Engineer: A loop tryptophan beside a cysteine stands out at this site on the WXG100 family type VII secretion target from Nocardia.

The target sequence is: MGKDLDFKGEHAERVAGEVDALSERIQAVLTKISGAETALWGCWGTDKTGQAFANGDNKNGYIASSEGQREVIASYPEFLSGDKGYAPEFRAAAKLLNATEQGNKAEIERPGRARR

The starting minibinder is: SRYRLYQRFVDFPADLILLVEPLGEAAARKTIASLRENIENGEKYASKDSDKKEIASMKEALDAIEKKLDSQ

Predicted starting complex, target first:
Amino acid sequence: MGKDLDFKGEHAERVAGEVDALSERIQAVLTKISGAETALWGCWGTDKTGQAFANGDNKNGYIASSEGQREVIASYPEFLSGDKGYAPEFRAAAKLLNATEQGNKAEIERPGRARR
Amino acid sequence: SRYRLYQRFVDFPADLILLVEPLGEAAARKTIASLRENIENGEKYASKDSDKKEIASMKEALDAIEKKLDSQ
């Protein structure tokens, strides 16, 4: 009984940590893309071929498309580790499980001591 | 070459597929489709043989990545 609640609390904390680690790896990928973009900005050139690639005919080129895709991928850290994301929810569950186990221990110990 | 930034942009989301499979795959496929459209927009104006060769090479790279996704 108490070991099962302890195990579930510890498991929930491990899952929250794994979710945060995944969120950090995704952010690292976004950072690498941002660095490459800074270093290579304009690499497509100024001729018609490069300009059509970069701009398209109405914001349907690489510049707009890559920003949209980065925004989609950037939403993953928010789902994982944001204030209302998965990691905080698992930590809240772990806290509840740990508080229930501590309450059970205190009640068991108190009744035995109270009977003296 | 002018196309190296695309490869980095696609390579990084492909690494995410290993970690968050349905979401990573969807993002990678959408990125591949967008890059194809961007390449085709430039291809309309490509007249030099060197540009045509670079475009063909990039299309082959995108095809290879998409085949990896299809085999998962």
């Amino acid at each position: 009984m108490g070991k099962d609640l302890d195990f579930k609390g510890e498991h929930a904390e491990r899952v929250a940590g794994e979710v945060d680690a995944l969120s950090e790896r995704i952010q690292a990928v976004l950072t690498k893309i941002s660095g490459a973009e800074t270093a290579l900005w304009g690499c497509w050139g100024t001729d018609k071929t490069g300009q059509a690639f970069a701009n398209g005919d109405n914001k349907n080129g690489y510049i707009a498309s890559s920003e949209g895709q980065r925004e989609v991928i950037a939403s993953y850290p928010e789902f994982l580790s944001g204030d209302k994301g998965y990691a905080p929810e698992f930590r809240a569950a772990a806290k509840l499980l740990n508080a229930t186990e501590q309450g059970n221990k205190a009640e068991i110990e108190r009744p035995g001591r109270a009977r003296r | 070459s002018r196309y190296r930034l695309y490869q980095r942009f696609v390579d990084f989301p492909a690494d995410l597929i290993l970690l968050v499979e349905p979401l990573g795959e969807a993002a990678a496929r959408k990125t591949i489709a967008s890059l194809r459209e961007n390449i085709e927009n430039g291809e309309k104006y490509a007249s030099k043989d060197s540009d045509k060769k670079e475009i063909a090479s990039m299309k082959e790279a995108l095809d290879a990545i998409e085949k990896k996704l299809d085999s998962q």

What are the comparisons based on?

Analyst: The structures and the changes in binding are all computed, not measured. Each variant is built on the best design so far and compared with it.

Engineer: For the A27K+G42V variant, which way does binding move?

Analyst: Downward: predicted binding deteriorates. In the binder's second helix, Ala27 grazes target Ile73 and Tyr76, while Gly42 lies near target Thr49, Ala52 and Phe53. Larger side chains may not fit, but the variant has no reliable placement to show this.

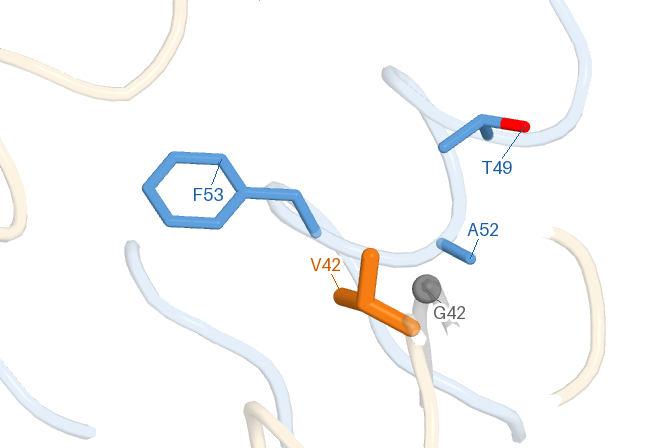
G42V near target Thr49, Ala52 and Phe53, with the old side chain gray, the new one orange and target residues blue. Throughout, dashed lines are the polar contacts of just the one model drawn; only those that persist from model to model count as bonds in the text.

Engineer: Is N38V+N41A+G42A an upgrade?

Analyst: No, it's a predicted downgrade. Binder Asn38 rests against target Phe53 and Tyr62 and hydrogen-bonds to the backbone of Asn60, while binder Asn41 meets target Ala52. Valine's side chain cannot make that bond, but with three replacements and an uncertain complex, the cause stays open.

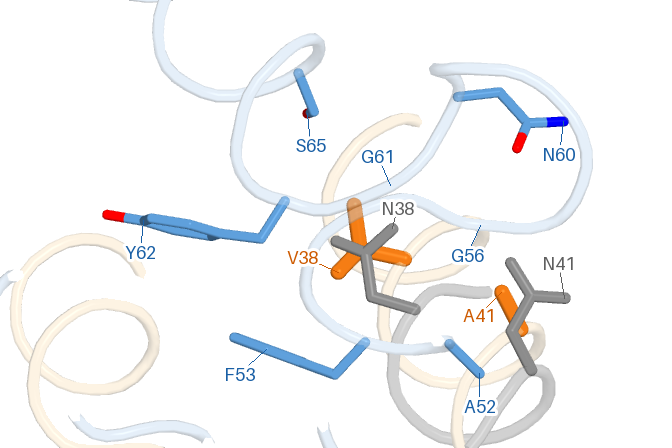
N38V and N41A near target Ala52, Phe53, Asn60 and Tyr62.

Engineer: Is binding lost with F9E+G42Y?

Analyst: Yes, modelled binding declines sharply, and no convincing complex emerges. Phe9, in the binder's first helix, contacts target Ile33. Glutamate would bring charge to that hydrophobic contact, and tyrosine adds a large ring where glycine has no side chain. Either could be responsible.

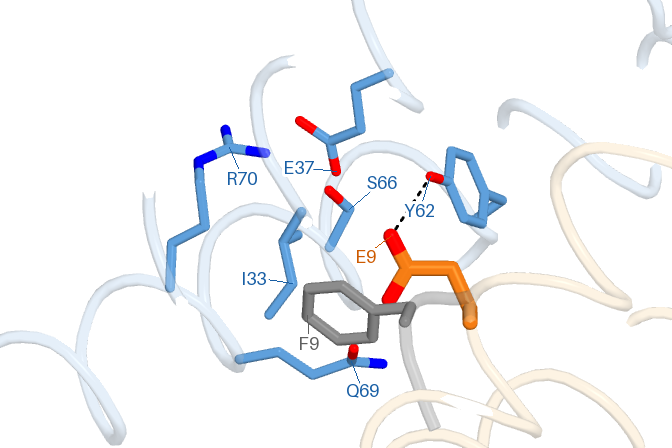
F9E near target Ile33, Glu37 and Tyr62.

Engineer: Does R2Q+L23F+L35P make the association less stable?

Analyst: No, computed stability is about the same. Replacing binder Arg2 gives up a salt bridge to target Asp47 and contact with Trp44. Binder loop residue 23 shifts from target Tyr76 to Leu22 and Leu80, and binder Pro35 only brushes target Gln69. Hydrogen bonds from binder Thr31 and Asn38 also disappear. The new ring may compensate, but the variant isn't kept.

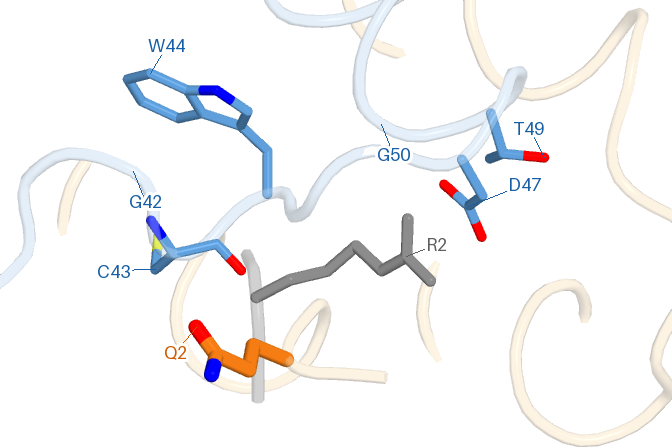
R2Q near target Cys43, Trp44 and Asp47.

Engineer: How do you rate N38W+Y45Q?

Analyst: Very harmful, most likely, according to the prediction. Binder Tyr45 lies against target Lys48 and Ala52, with a backbone hydrogen bond to Thr49. Glutamine removes its ring, while tryptophan may overfill the space binder Asn38 occupies. That is inference, since the new arrangement is uncertain.

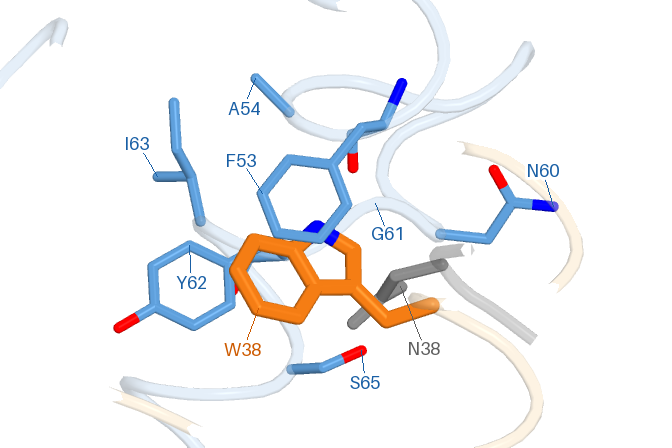
N38W, laid onto the earlier design's pose, near target Phe53, Asn60 and Tyr62.

Engineer: Which direction does binding take with D51E?

Analyst: No change is predicted. This position in the binder's third helix sits near target Asp47, and glutamate keeps the same unfavorable charge pairing. Binder Ala27 gains contact with target Ile73, and binder Ser34 a hydrogen bond to target Gln69, without net benefit. The starting design stays.

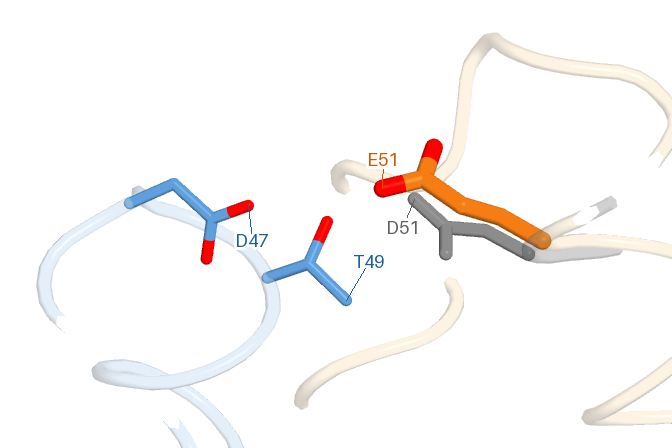
D51E near target Asp47 and Thr49.

Engineer: Is L5Y+E37P+N38Q an upgrade?

Analyst: No, it's a large predicted downgrade, with no dependable binding geometry. Binder Leu5 nestles among target Ala36, Glu37, Leu40, Cys43, Trp44 and Tyr62, where tyrosine may be too big. Proline could also distort the second helix, and glutamine could overshoot the hydrogen bond that binder Asn38 makes.

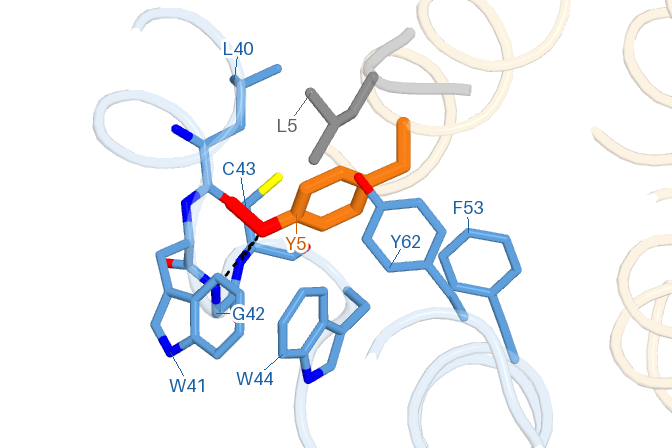
L5Y near target Leu40, Trp44 and Tyr62.

Engineer: Is binding lost with L5I+N41G+D51E?

Analyst: Yes, predicted binding declines, and the binder's placement becomes unclear. D51E is neutral alone, so suspicion falls on the others. Isoleucine branches closer to the backbone than leucine and may fit the pocket poorly. Glycine removes the side chain touching target Ala52 and may loosen the helix.

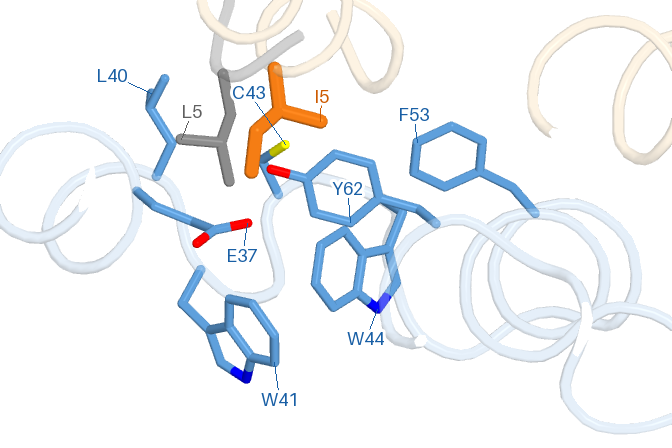
L5I near target Glu37, Leu40, Trp44 and Tyr62.

Engineer: Does N41F make the association less stable?

Analyst: No, the modelled association becomes more stable. Where binder Asn41 meets just target Ala52, phenylalanine extends over Gly56, Asp57 and Asn60 too. Its flat ring probably suits this loop, where glycine leaves the backbone accessible. Binder Leu16 also gains target Ile73, although binder Asn38 loses its bond to target Asn60. This becomes the best design so far.

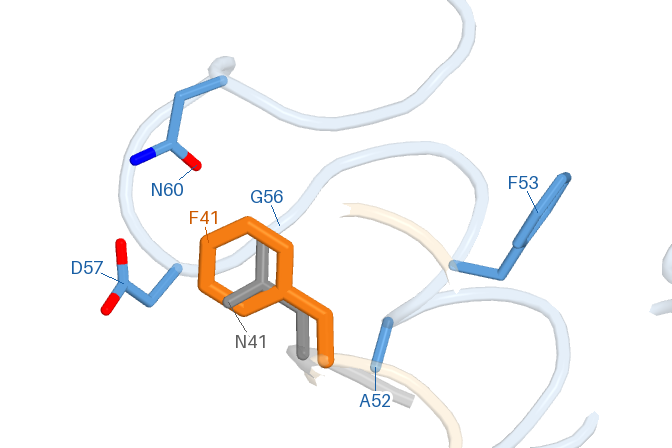
N41F near target Ala52, Gly56, Asp57 and Asn60.

Engineer: What's your rating of L35A+Y45I?

Analyst: It's expected to be very harmful. Binder Leu35 now leans on target Tyr62, and binder Tyr45 on target Lys48, Thr49 and Ala52. Both replacements shrink the surface available for packing, but without a trustworthy complex, neither can be singled out.

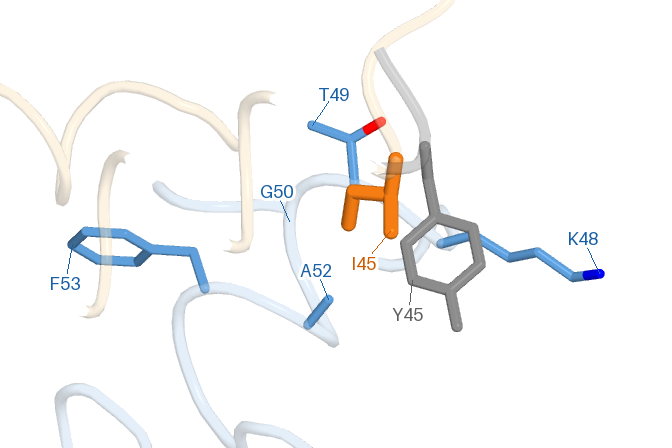
Y45I, laid onto the earlier design's pose, near target Lys48, Thr49 and Ala52.

Engineer: Which way does Y3W+L18I shift binding?

Analyst: Neither way, in the prediction. Binder residue 3 only skims target Thr49 with either ring. Binder Ile18 gains a backbone hydrogen bond with target Arg25, which leucine hardly reaches. Both positions seem peripheral here, and neither replacement is kept.

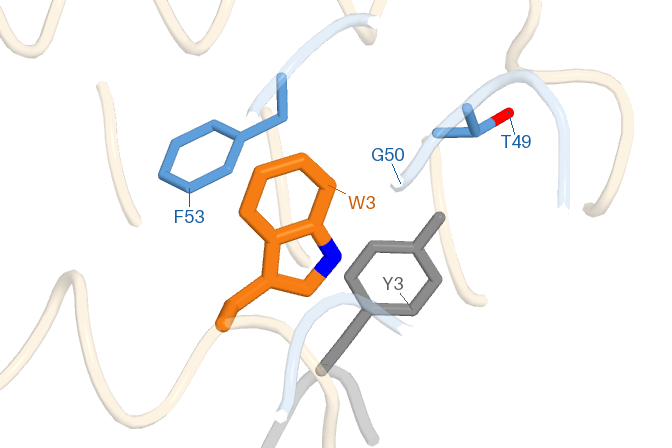
Y3W near target Thr49, Gly50 and Phe53.

Engineer: Is F12N+L16I an upgrade over the best design so far?

Analyst: No, it's a computed downgrade. Binder Phe12 covers target Ile33, whereas the small, polar asparagine finds no lasting partner. Binder residue 16 switches from target Ile73 to Ile33, and binder Val20, Thr31 and Leu35 lose contacts. Isoleucine may only partly fill the space the ring leaves.

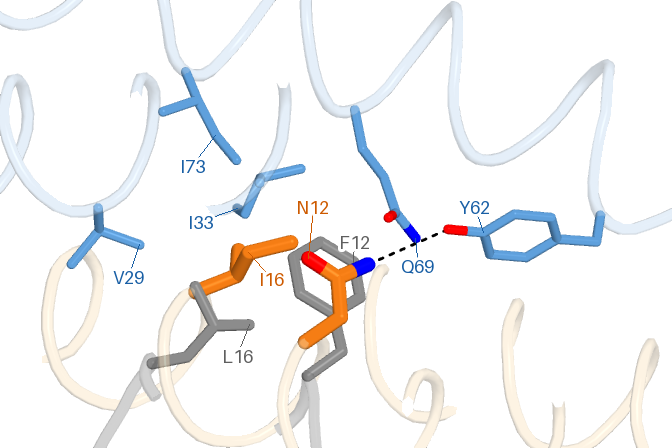
F12N and L16I near target Val29, Ile33 and Ile73.

Engineer: Is binding lost with F41K+Y45S?

Analyst: Yes, predicted binding falls steeply, leaving no well-defined complex. These two binder rings span the target from Lys48 to Asn60. A flexible, charged lysine and a small serine probably cannot supply the same broad packing.

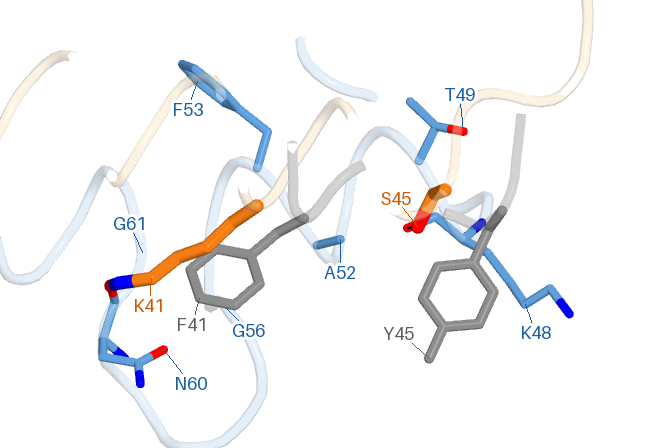
F41K and Y45S near target Lys48, Ala52, Gly56 and Asn60.

Engineer: Does K30A+F41L make the association less stable?

Analyst: Yes, it's modelled as less stable. Binder residue 30 hardly reaches target Gln69 either way. Binder Leu41 keeps target Gly56 and Asn60 but drops Ala52 and Asp57, and binder Asn38 loses target Gly61. The missing ring is the likelier cause, though it isn't isolated.

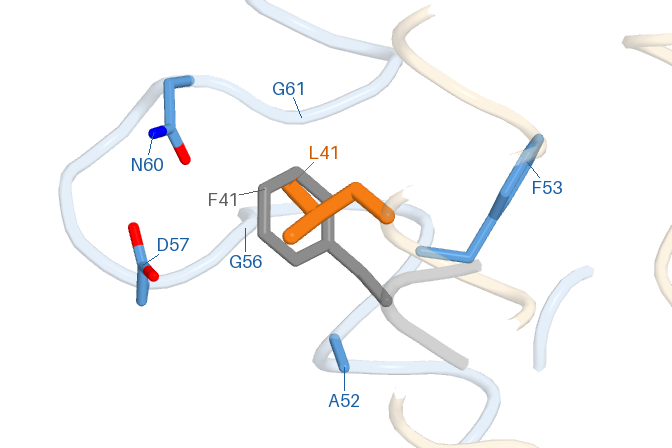
F41L near target Ala52, Gly56, Asp57 and Asn60.

Engineer: How do you rate F9Y?

Analyst: Harmful, most likely, going by the model. In the best design so far, binder Phe9 sits among target Leu40, Cys43, Trp44 and Tyr62. Tyrosine instead meets target Ile33, Tyr62 and Ser66 and hydrogen-bonds to Glu37. Binder Phe41 gains target Gly61, but binder Leu16 loses target Ile73. Accommodating the hydroxyl may cost more than its bond returns.

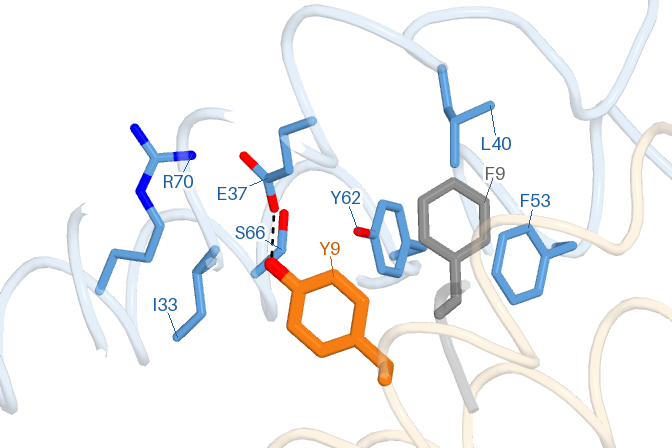
F9Y near target Ile33, Glu37, Tyr62 and Ser66.

Engineer: For Y6F+L19N+S34E, which way does binding move?

Analyst: Upward: predicted binding improves, and all three carry forward. Without its hydroxyl, binder residue 6 keeps target Phe53 and trades Trp44 for Tyr62. Binder Asn19 gives up leucine's contacts with target Ile26 and Val29, while binder residue 34 stays marginal near target Ser65 and Gln69. Binder Tyr3, Leu5 and Phe9 gain contacts as Phe12 and Leu16 lose some. Better aromatic packing is plausible, but the credit can't be divided.

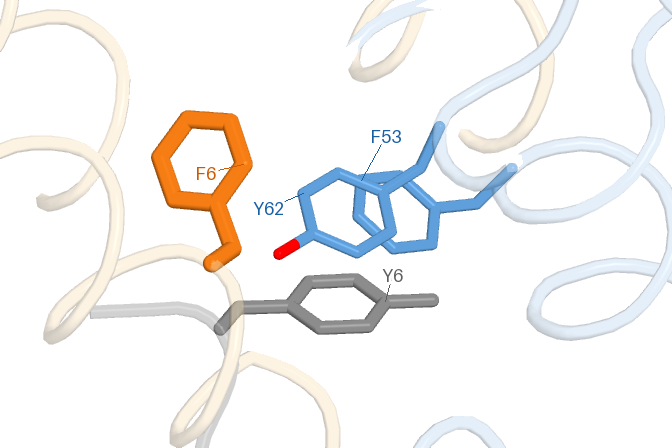
Y6F, with the old binder laid onto the new pose, near target Phe53 and Tyr62.

Engineer: Is P13I+E34S an upgrade?

Analyst: Yes, it's a large predicted upgrade, and both are kept. Binder residue 13 exchanges target Ile33 and Ile73 for Gln69. Binder Phe12 gains target Leu30 and Ile33, and binder Leu16 regains target Ile73. Proline lacks the backbone hydrogen a helix uses, so removing it may seat the first helix better. Binder Ser34, restored, scarcely touches target Ser65, though it could contribute.

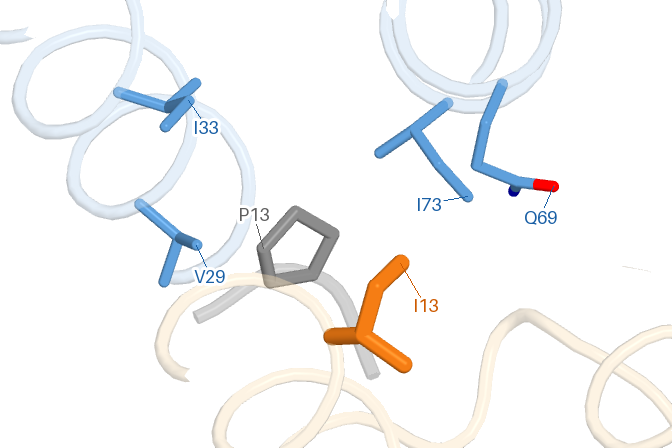
P13I near target Val29, Ile33, Gln69 and Ile73.

Engineer: Is binding lost with R4K+N38V+G42V?

Analyst: Yes, computed binding declines greatly. Binder Val38 still meets target Phe53, Gly61 and Tyr62, but forfeits hydrogen bonds to Ser65 and the backbone of Asn60 and Gly61. Binder Val42 now contacts target Phe53, and binder Lys4 keeps target Leu40 but loses Cys43. Binder Leu5, Phe12 and Pro22 also shed contacts. Lost hydrogen bonds and crowding are both plausible causes.

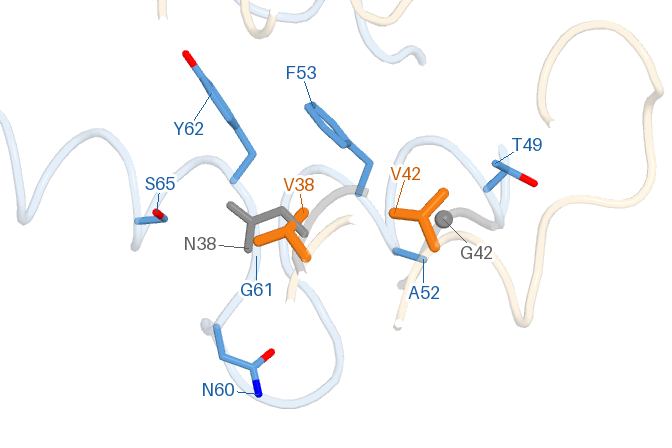
N38V and G42V near target Phe53, Asn60, Gly61 and Ser65.

Engineer: Which design is best overall?

Analyst: The one carrying Y6F+P13I+L19N+N41F, which is predicted to bind far better than the start, with a confidently modelled interface.

Its sequence is: SRYRLFQRFVDFIADLILNVEPLGEAAARKTIASLRENIEFGEKYASKDSDKKEIASMKEALDAIEKKLDSQ

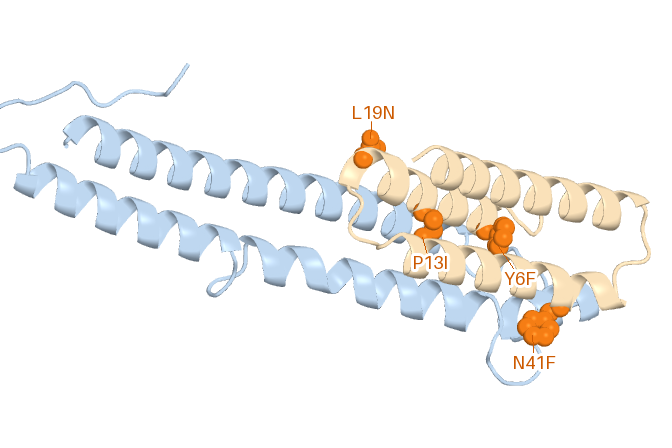
The whole final complex, with the target pale blue, the binder pale orange and side chains that differ from the start as orange spheres.

Engineer: What does this target want from a binder?

Analyst: The predictions favor a hydrophobic face on the binder's first helix. That means leucine at 5 beside target Leu40, phenylalanine at 6 and 9 around target Tyr62, and phenylalanine at 12 and leucine at 16 along the target's Ile33 and Ile73 surface, with isoleucine rather than proline at 13. Ahead of that helix, binder Arg2 pairs with target Asp47.

On the second helix, they favor asparagine at 38 to hydrogen-bond with the target loop, phenylalanine at 41 to cover it, glycine at 42, and tyrosine at 45 against target Lys48, Thr49 and Ala52.

They disfavor polar groups at binder positions 9 and 12, added bulk at 42, replacing Leu5 or Asn38, and losing the rings at 41 and 45. The preferences for phenylalanine at 9 and 41 rest on single replacements, while the others are inferred from contacts and combined changes.